Researcher: The target is a phosphotyrosine protein phosphatase I domain-containing protein from Gordonia.

Target: MSEPLRILFVCTGNICRSPMAERICAGIAAATGVSVEVASAGVGALNGQQMHPYAVDVLREHRYDPDGFESRYLRPSMVSDADLVLCLAREHRAKVQQAVPVRWKRAFTLVEFAELSSVGSLDDILGARGRVDTNAEWLDIADPIGHPREDFERVYAEVEPQVQRLVEWVAVATTD

Starting minibinder: QESLEEKLEKFFKEFLKFMQKLFKNFIKYSEDNGGEVSEEEFQDFMEFIPEQFEQWMKEFKKENQ

Computed backbone of the complex, before any changes:
């Protein structure tokens, strides 16, 4: 009896970047038959907010489901309950690690994790973590809030390939 | 400029704040779990301390240069 891997995506407001990652991940996993539980939260979110309209539009245009989303303020229990916490930027990773220090190893930026995902199992990735400069600026997916719709397309273009690599990793890592 | 004593006092004041913040969340986790932390969880936290100190030192040096 295997339980699906639980992935938590984290950004600041939980209305743009992490909701996109959540819904893209859910869509790819469903389309490829990969068992995963996905959720998202924000280190500065308000509870119960709708996804940003531009994020909704971008997801629909790429045939992902944006409906029924409500933002959540990140709680330490959400981190403790996740098998893997994937943050859209280094600042989110730092806040997650500091909020639940005993779970610090489970927290990565999305970009960092995707880069390491070809190494093997989660244990192998943890052992290889030093191969990536964890303070490098290229690990951040910039906040599109306050910018034109094109920045939301950029976020999609940056997030989707990394989530594809993530789901491929989940398929291999959770194979019976 | 700042005397050696002023620099040392500033370092220790900021170091104590860093340590208090680091342990505060560990203690909170322990309390939420009925005062129990597994051996693996304790080991993971002990490994977190030097990682966080290294980052804190980089930031402290940058801000005080």
């Amino acid at each position: 009896m295997s339980e699906p891997l639980r992935i938590l995506f984290v950004c600041t407001g939980n209305i743009c970047r992490s909701p996109m990652a959540e819904r893209i991940c859910a869509g790819i996993a469903a389309a490829t038959g990969v068992s995963v539980e996905v959720a998202s939260a924000g280190v500065g979110a308000l509870n119960g907010q709708q996804m940003h309209p531009y994020a909704v539009d971008v997801l629909r245009e790429h045939r992902y489901d944006p409906d029924g989303f409500e933002s959540r303020y990140l709680r330490p229990s959400m981190v403790s309950d996740a098998d893997l916490v994937l943050c859209l930027a280094r600042e989110h990773r730092a806040k997650v690690q500091q909020a639940v220090p005993v779970r610090w190893k489970r927290a990565f930026t999305l970009v960092e994790f995707a880069e390491l995902s070809s190494v093997g199992s989660l244990d192998d990735i943890l052992g290889a973590r030093g191969r990536v400069d964890t303070n490098a600026e290229w690990l951040d997916i910039a906040d599109p809030i306050g910018h034109p719709r094109e920045d939301f397309e950029r976020v999609y273009a940056e997030v989707e390939p990394q989530v594809q690599r993530l789901v491929e990793w989940v398929a291999v890592a959770t194979t019976d | 400029q700042e005397s050696l004593e002023e620099k040392l006092e500033k370092f220790f004041k900021e170091f104590l704040k860093f340590m208090q913040k680091l342990f505060k969340n560990f203690i909170k986790y322990s309390e939420d779990n009925g005062g129990e932390v597994s051996e693996e969880e304790f080991q993971d936290f002990m490994e977190f301390i030097p990682e966080q100190f290294e980052q804190w030192m980089k930031e402290f040096k940058k801000e005080n240069q």

Modeller: All structures and binding changes here are computed predictions, not measurements.

Researcher: What happens with p.Glu41Gln + p.Phe48Met in the binder's second helix? Glu41 touches target Val102 and pairs with Arg103; Phe48 rests against target Gln97, Gln98, Pro101 and Trp104.

Modeller: Predicted binding falls sharply, with no reliable placement on the target. Losing the salt bridge, the aromatic ring or both could be responsible.

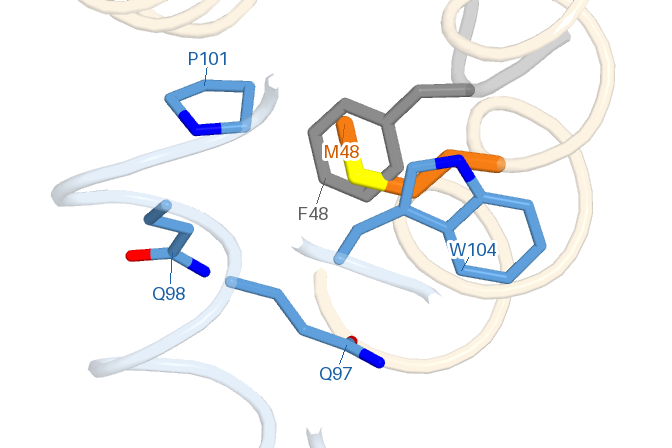
Binder edit p.Phe48Met (old side chain gray, new orange) is shown with target Gln97, Gln98, Pro101 and Trp104 (blue). Dashes in these pictures mark polar contacts in a single prediction; a bond that most other predictions lack is treated as absent in the text.

Researcher: Is p.Phe48Leu alone, replacing that same ring, a gain or a loss?

Modeller: A predicted loss, and the pose is uncertain. Leucine remains hydrophobic but probably cannot match the ring's broad, flat surface.

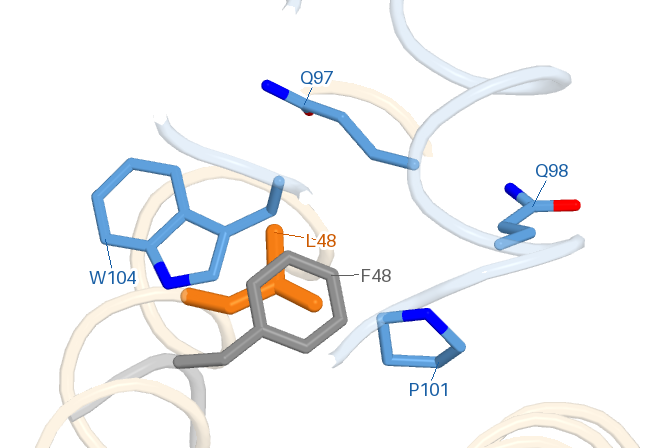
Binder edit p.Phe48Leu appears with target Gln97, Gln98, Pro101 and Trp104.

Researcher: What's the likely effect of p.Tyr29Trp + p.Asp44Phe? First-helix Tyr29 touches target Val100 and Val102 and hydrogen-bonds to Arg103. Second-helix Asp44 has a backbone hydrogen bond with target Trp104 and a salt bridge to Lys105.

Modeller: A large predicted loss. No dependable pose emerges. Both edits add bulk and remove a polar group suited to the target's basic residues, so either could hurt.

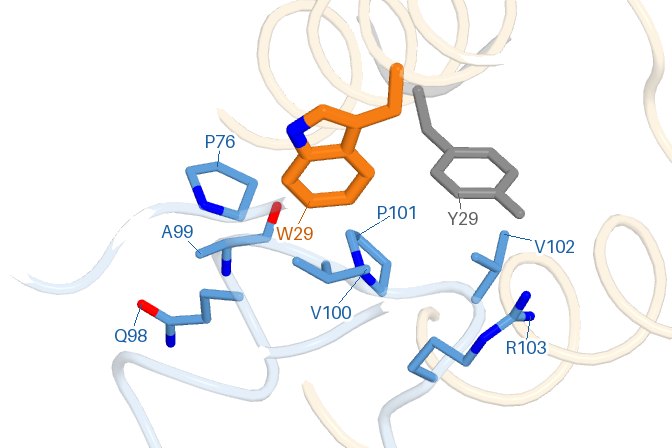
Binder edit p.Tyr29Trp is overlaid on the earlier pose near target Val100, Val102 and Arg103.

Researcher: What happens if p.Asp44Tyr + p.Phe48Arg replaces the acid beside target Lys105 and the ring against target Pro101 and Trp104?

Modeller: Computed binding drops steeply, and the docking is unresolved. Removing an acid while adding arginine plausibly suits this positively charged patch poorly.

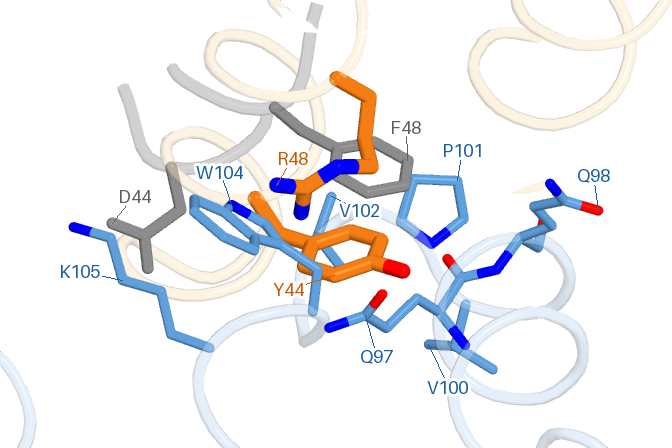
Binder edits p.Asp44Tyr + p.Phe48Arg are overlaid on the earlier pose near target Pro101, Trp104 and Lys105.

Researcher: Is p.Phe11Met a gain or a loss? Phe11, in the first helix, makes no lasting target contact.

Modeller: A large predicted gain, making this the current lead. Met11 has no lasting contact either, but binder Phe18 and Leu22 now meet target Gln98, while binder Gln52 loses its hydrogen bond there. Flexible methionine may let the helices settle differently, though the contacts offer no direct explanation.

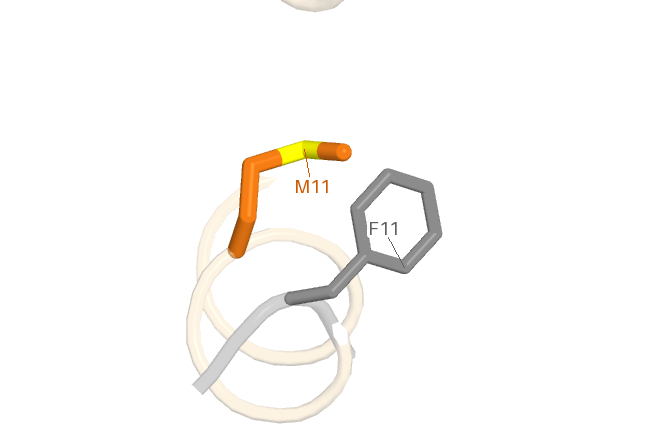
Binder edit p.Phe11Met is shown with the old binder overlaid on the new pose and no target residue close enough to draw.

Researcher: What should I expect from p.Glu59Arg? Glu59, late in the second helix, touches and hydrogen-bonds to target Asn135.

Modeller: Weaker predicted binding. Arg59 holds no steady contact, so losing that link to the target loop may be the cost.

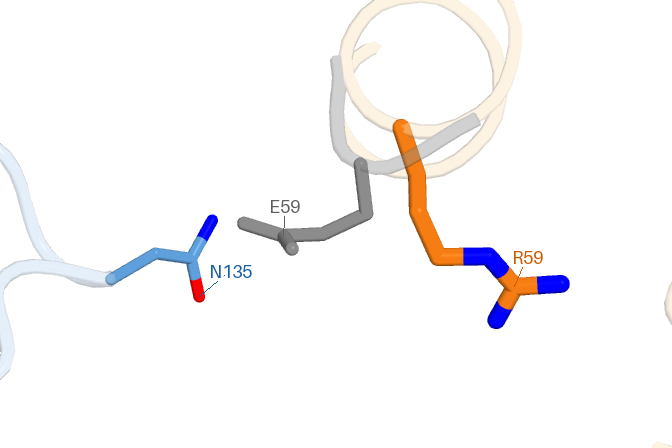
Binder edit p.Glu59Arg appears with target Asn135.

Researcher: What happens with p.Lys62Gln? Lys62, near the second helix's end, has no consistent target partner.

Modeller: Modelled binding stays about the same, and the edit is not kept. Gln62 also lacks a partner, which may explain the indifference.

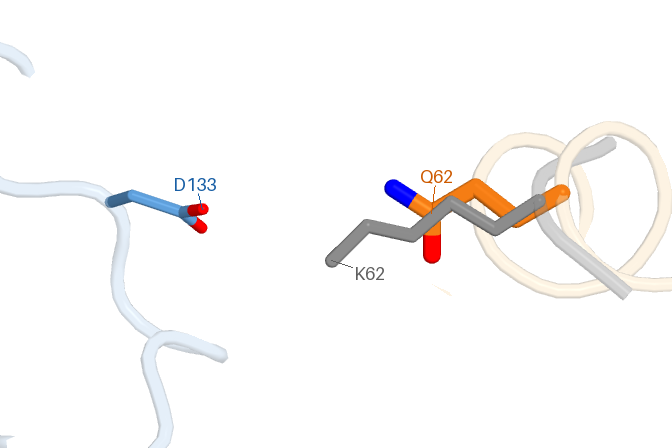
Binder edit p.Lys62Gln appears with target Asp133.

Researcher: Does p.Gln55Glu + p.Glu59Phe help or hurt? These second-helix residues hydrogen-bond to target Thr134 and Asn135, respectively.

Modeller: It is predicted to hurt greatly. Glu55 switches to target Asn135, and Phe59 finds no stable contact. Thinner polar attachment to this loop may matter, but the edits' shares are unknown.

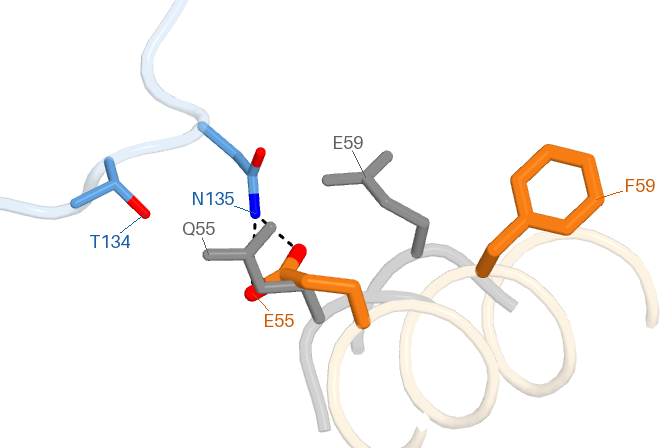
Binder edits p.Gln55Glu + p.Glu59Phe appear with target Thr134 and Asn135.

Researcher: What's the likely effect of p.Leu22Glu + p.Lys62Arg? First-helix Leu22 lies against target Gln98 and Pro101; binder Lys62 has no regular contact.

Modeller: A large computed loss, without a trustworthy pose. Burying a charge at position 22 seems a likelier cause than exchanging two basic residues, though neither edit is isolated.

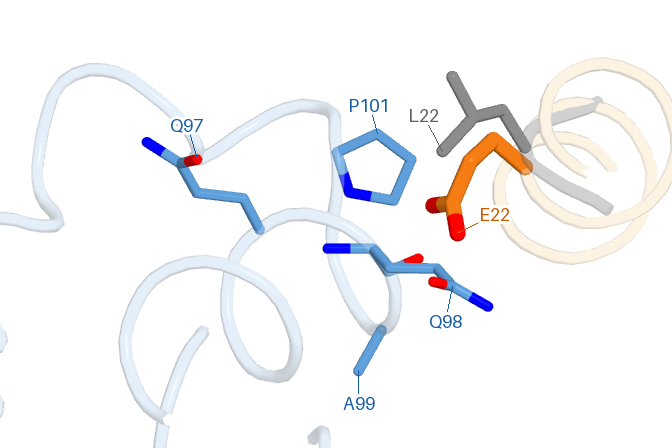
Binder edit p.Leu22Glu is overlaid on the earlier pose near target Gln98 and Pro101.

Researcher: What happens with p.Phe18Ser, which removes a first-helix ring touching target Gln98?

Modeller: Predicted binding is roughly unchanged, so Phe18 stays. Ser18 makes a backbone hydrogen bond with target Gln98, perhaps offsetting the lost packing.

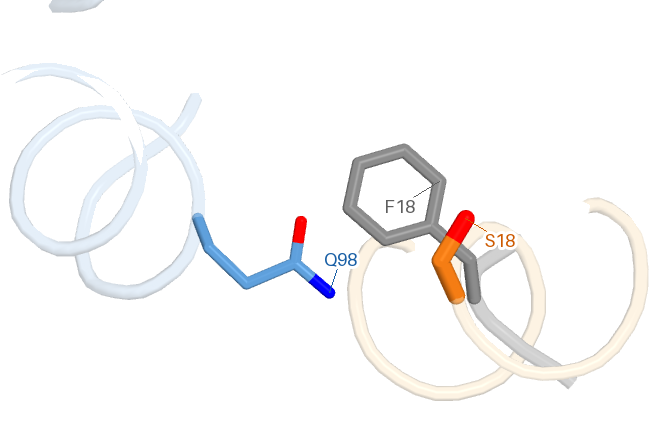
Binder edit p.Phe18Ser appears with target Gln98.

Researcher: Is p.Phe48Ala a gain or a loss? In the current lead, Phe48 touches target Gln97, Pro101 and Trp104.

Modeller: A large predicted loss. Ala48 still reaches target Pro101 and Trp104, binder Glu47 gains contact with Trp104, and binder Gln52 hydrogen-bonds to target Gln97. Apparently these cannot replace the surface the ring covers.

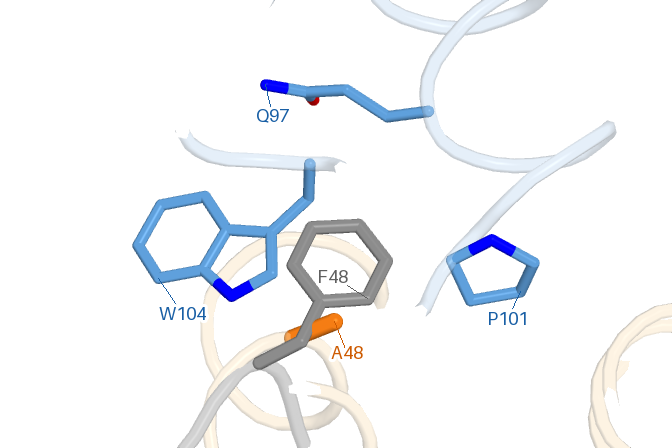
Binder edit p.Phe48Ala appears with target Gln97, Pro101 and Trp104.

Researcher: What's likely with p.Phe18Trp + p.Phe48Val? It enlarges the ring against target Gln98 and removes the one against target Gln97, Pro101 and Trp104.

Modeller: Much weaker predicted binding, with no clear docking arrangement. Valine is small and a poor helix former, which could explain it, although Trp18 may contribute.

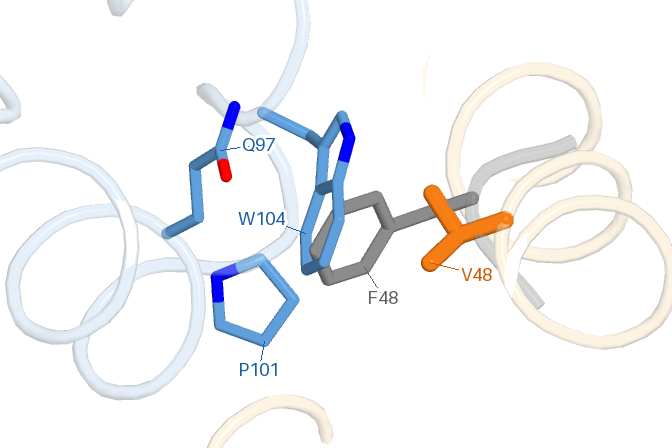
Binder edit p.Phe48Val appears with target Gln97, Pro101 and Trp104.

Researcher: What happens with p.Asp44Asn + p.Phe48Trp? Both original residues contact target Trp104, and Asp44 pairs with target Lys105.

Modeller: Computed binding decreases greatly, and placement is unreliable. Asparagine cannot form the salt bridge, and tryptophan may be too bulky; either could be responsible.

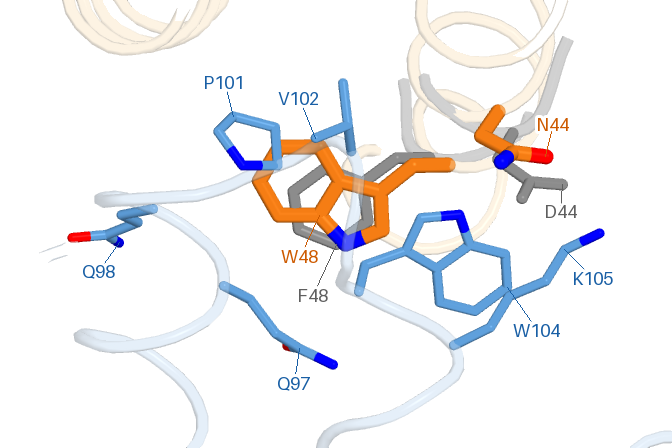
Binder edits p.Asp44Asn + p.Phe48Trp appear with target Pro101, Trp104 and Lys105.

Researcher: Is p.Lys21Glu + p.Leu22Ala a gain or a loss? Both first-helix residues touch target Gln98, and Leu22 also reaches target Pro101.

Modeller: A predicted gain, and this variant becomes the current lead. Both new residues touch target Gln98, while binder positions 22 and 25 lose contact with Pro101. Binder Phe18 adds contact with target Ala94 and a backbone hydrogen bond with Gln98, and binder Glu41 now nestles against target Arg103. Small, helix-friendly alanine may allow a closer fit, but Glu21 could matter too.

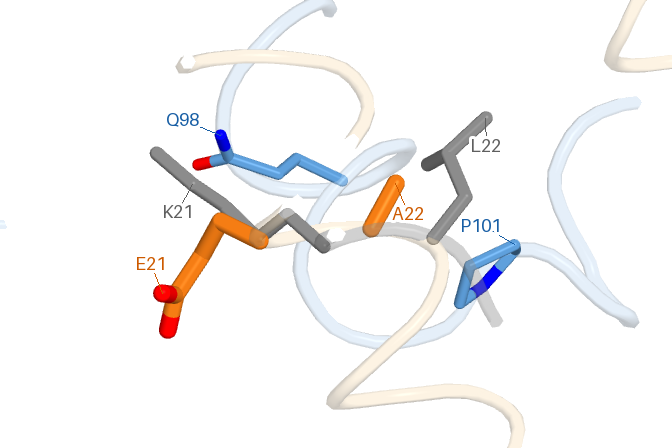
Binder edits p.Lys21Glu + p.Leu22Ala appear with target Gln98 and Pro101.

Researcher: What's the likely effect of p.Glu51Asn + p.Glu59Lys in the second helix? Glu51 leans on target Trp104, while Glu59 now only grazes target Asn135.

Modeller: Stronger predicted binding, so this becomes the current lead. Asn51 and Lys59 keep much the same contacts, leaving the gain unexplained. With its hydrogen bond already gone, Glu59 may be cheaper to replace than before.

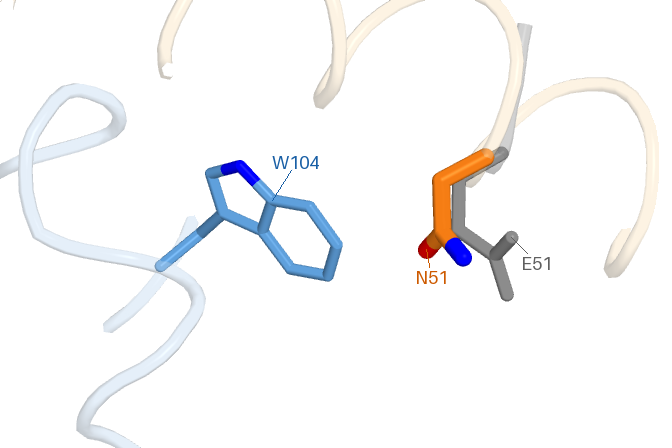
Binder edit p.Glu51Asn appears with target Trp104.

Researcher: Which design is best overall?

Modeller: The current lead, carrying p.Phe11Met + p.Lys21Glu + p.Leu22Ala + p.Glu51Asn + p.Glu59Lys. It is predicted to bind far better than the start, with a confidently modelled interface.

Final sequence: QESLEEKLEKMFKEFLKFMQEAFKNFIKYSEDNGGEVSEEEFQDFMEFIPNQFEQWMKKFKKENQ

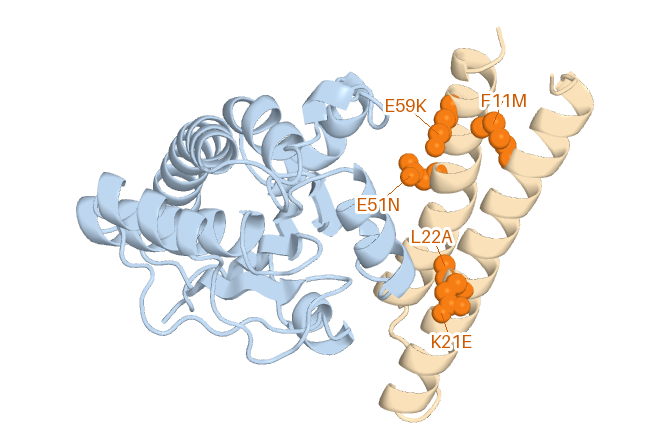
The final complex shows the target in pale blue and the binder in pale orange, with changed side chains as orange spheres.

Researcher: What does this target want from a binder?

Modeller: The predictions favor two helices covering the target from Gln97 to Lys105. The clearest preference is phenylalanine at binder position 48, against target Pro101 and Trp104: leucine and alanine each fare worse, as does every paired variant replacing it. Binder Phe26, Tyr29 and Phe45 extend the aromatic cover over target Pro101 and Val102.

Around that core, the favored designs keep acids facing bases: binder Glu41 with target Arg103, and binder Asp44 and Glu47 with target Lys105. Binder Asn25 hydrogen-bonds to the backbone of target Gln98. In the final model, binder Gln55 and Lys62 also hold target Thr134 and Asp133.

Elsewhere on the binder, the predictions favor Met11 despite its lack of steady contact, and support Glu21 with Ala22, and Asn51 with Lys59, only as pairs. Position 18 tolerates serine while Leu22 is present. They argue against shrinking Phe48 and, on evidence from paired edits only, against removing the acids at 41 and 44, enlarging Tyr29 or putting an acid at 22.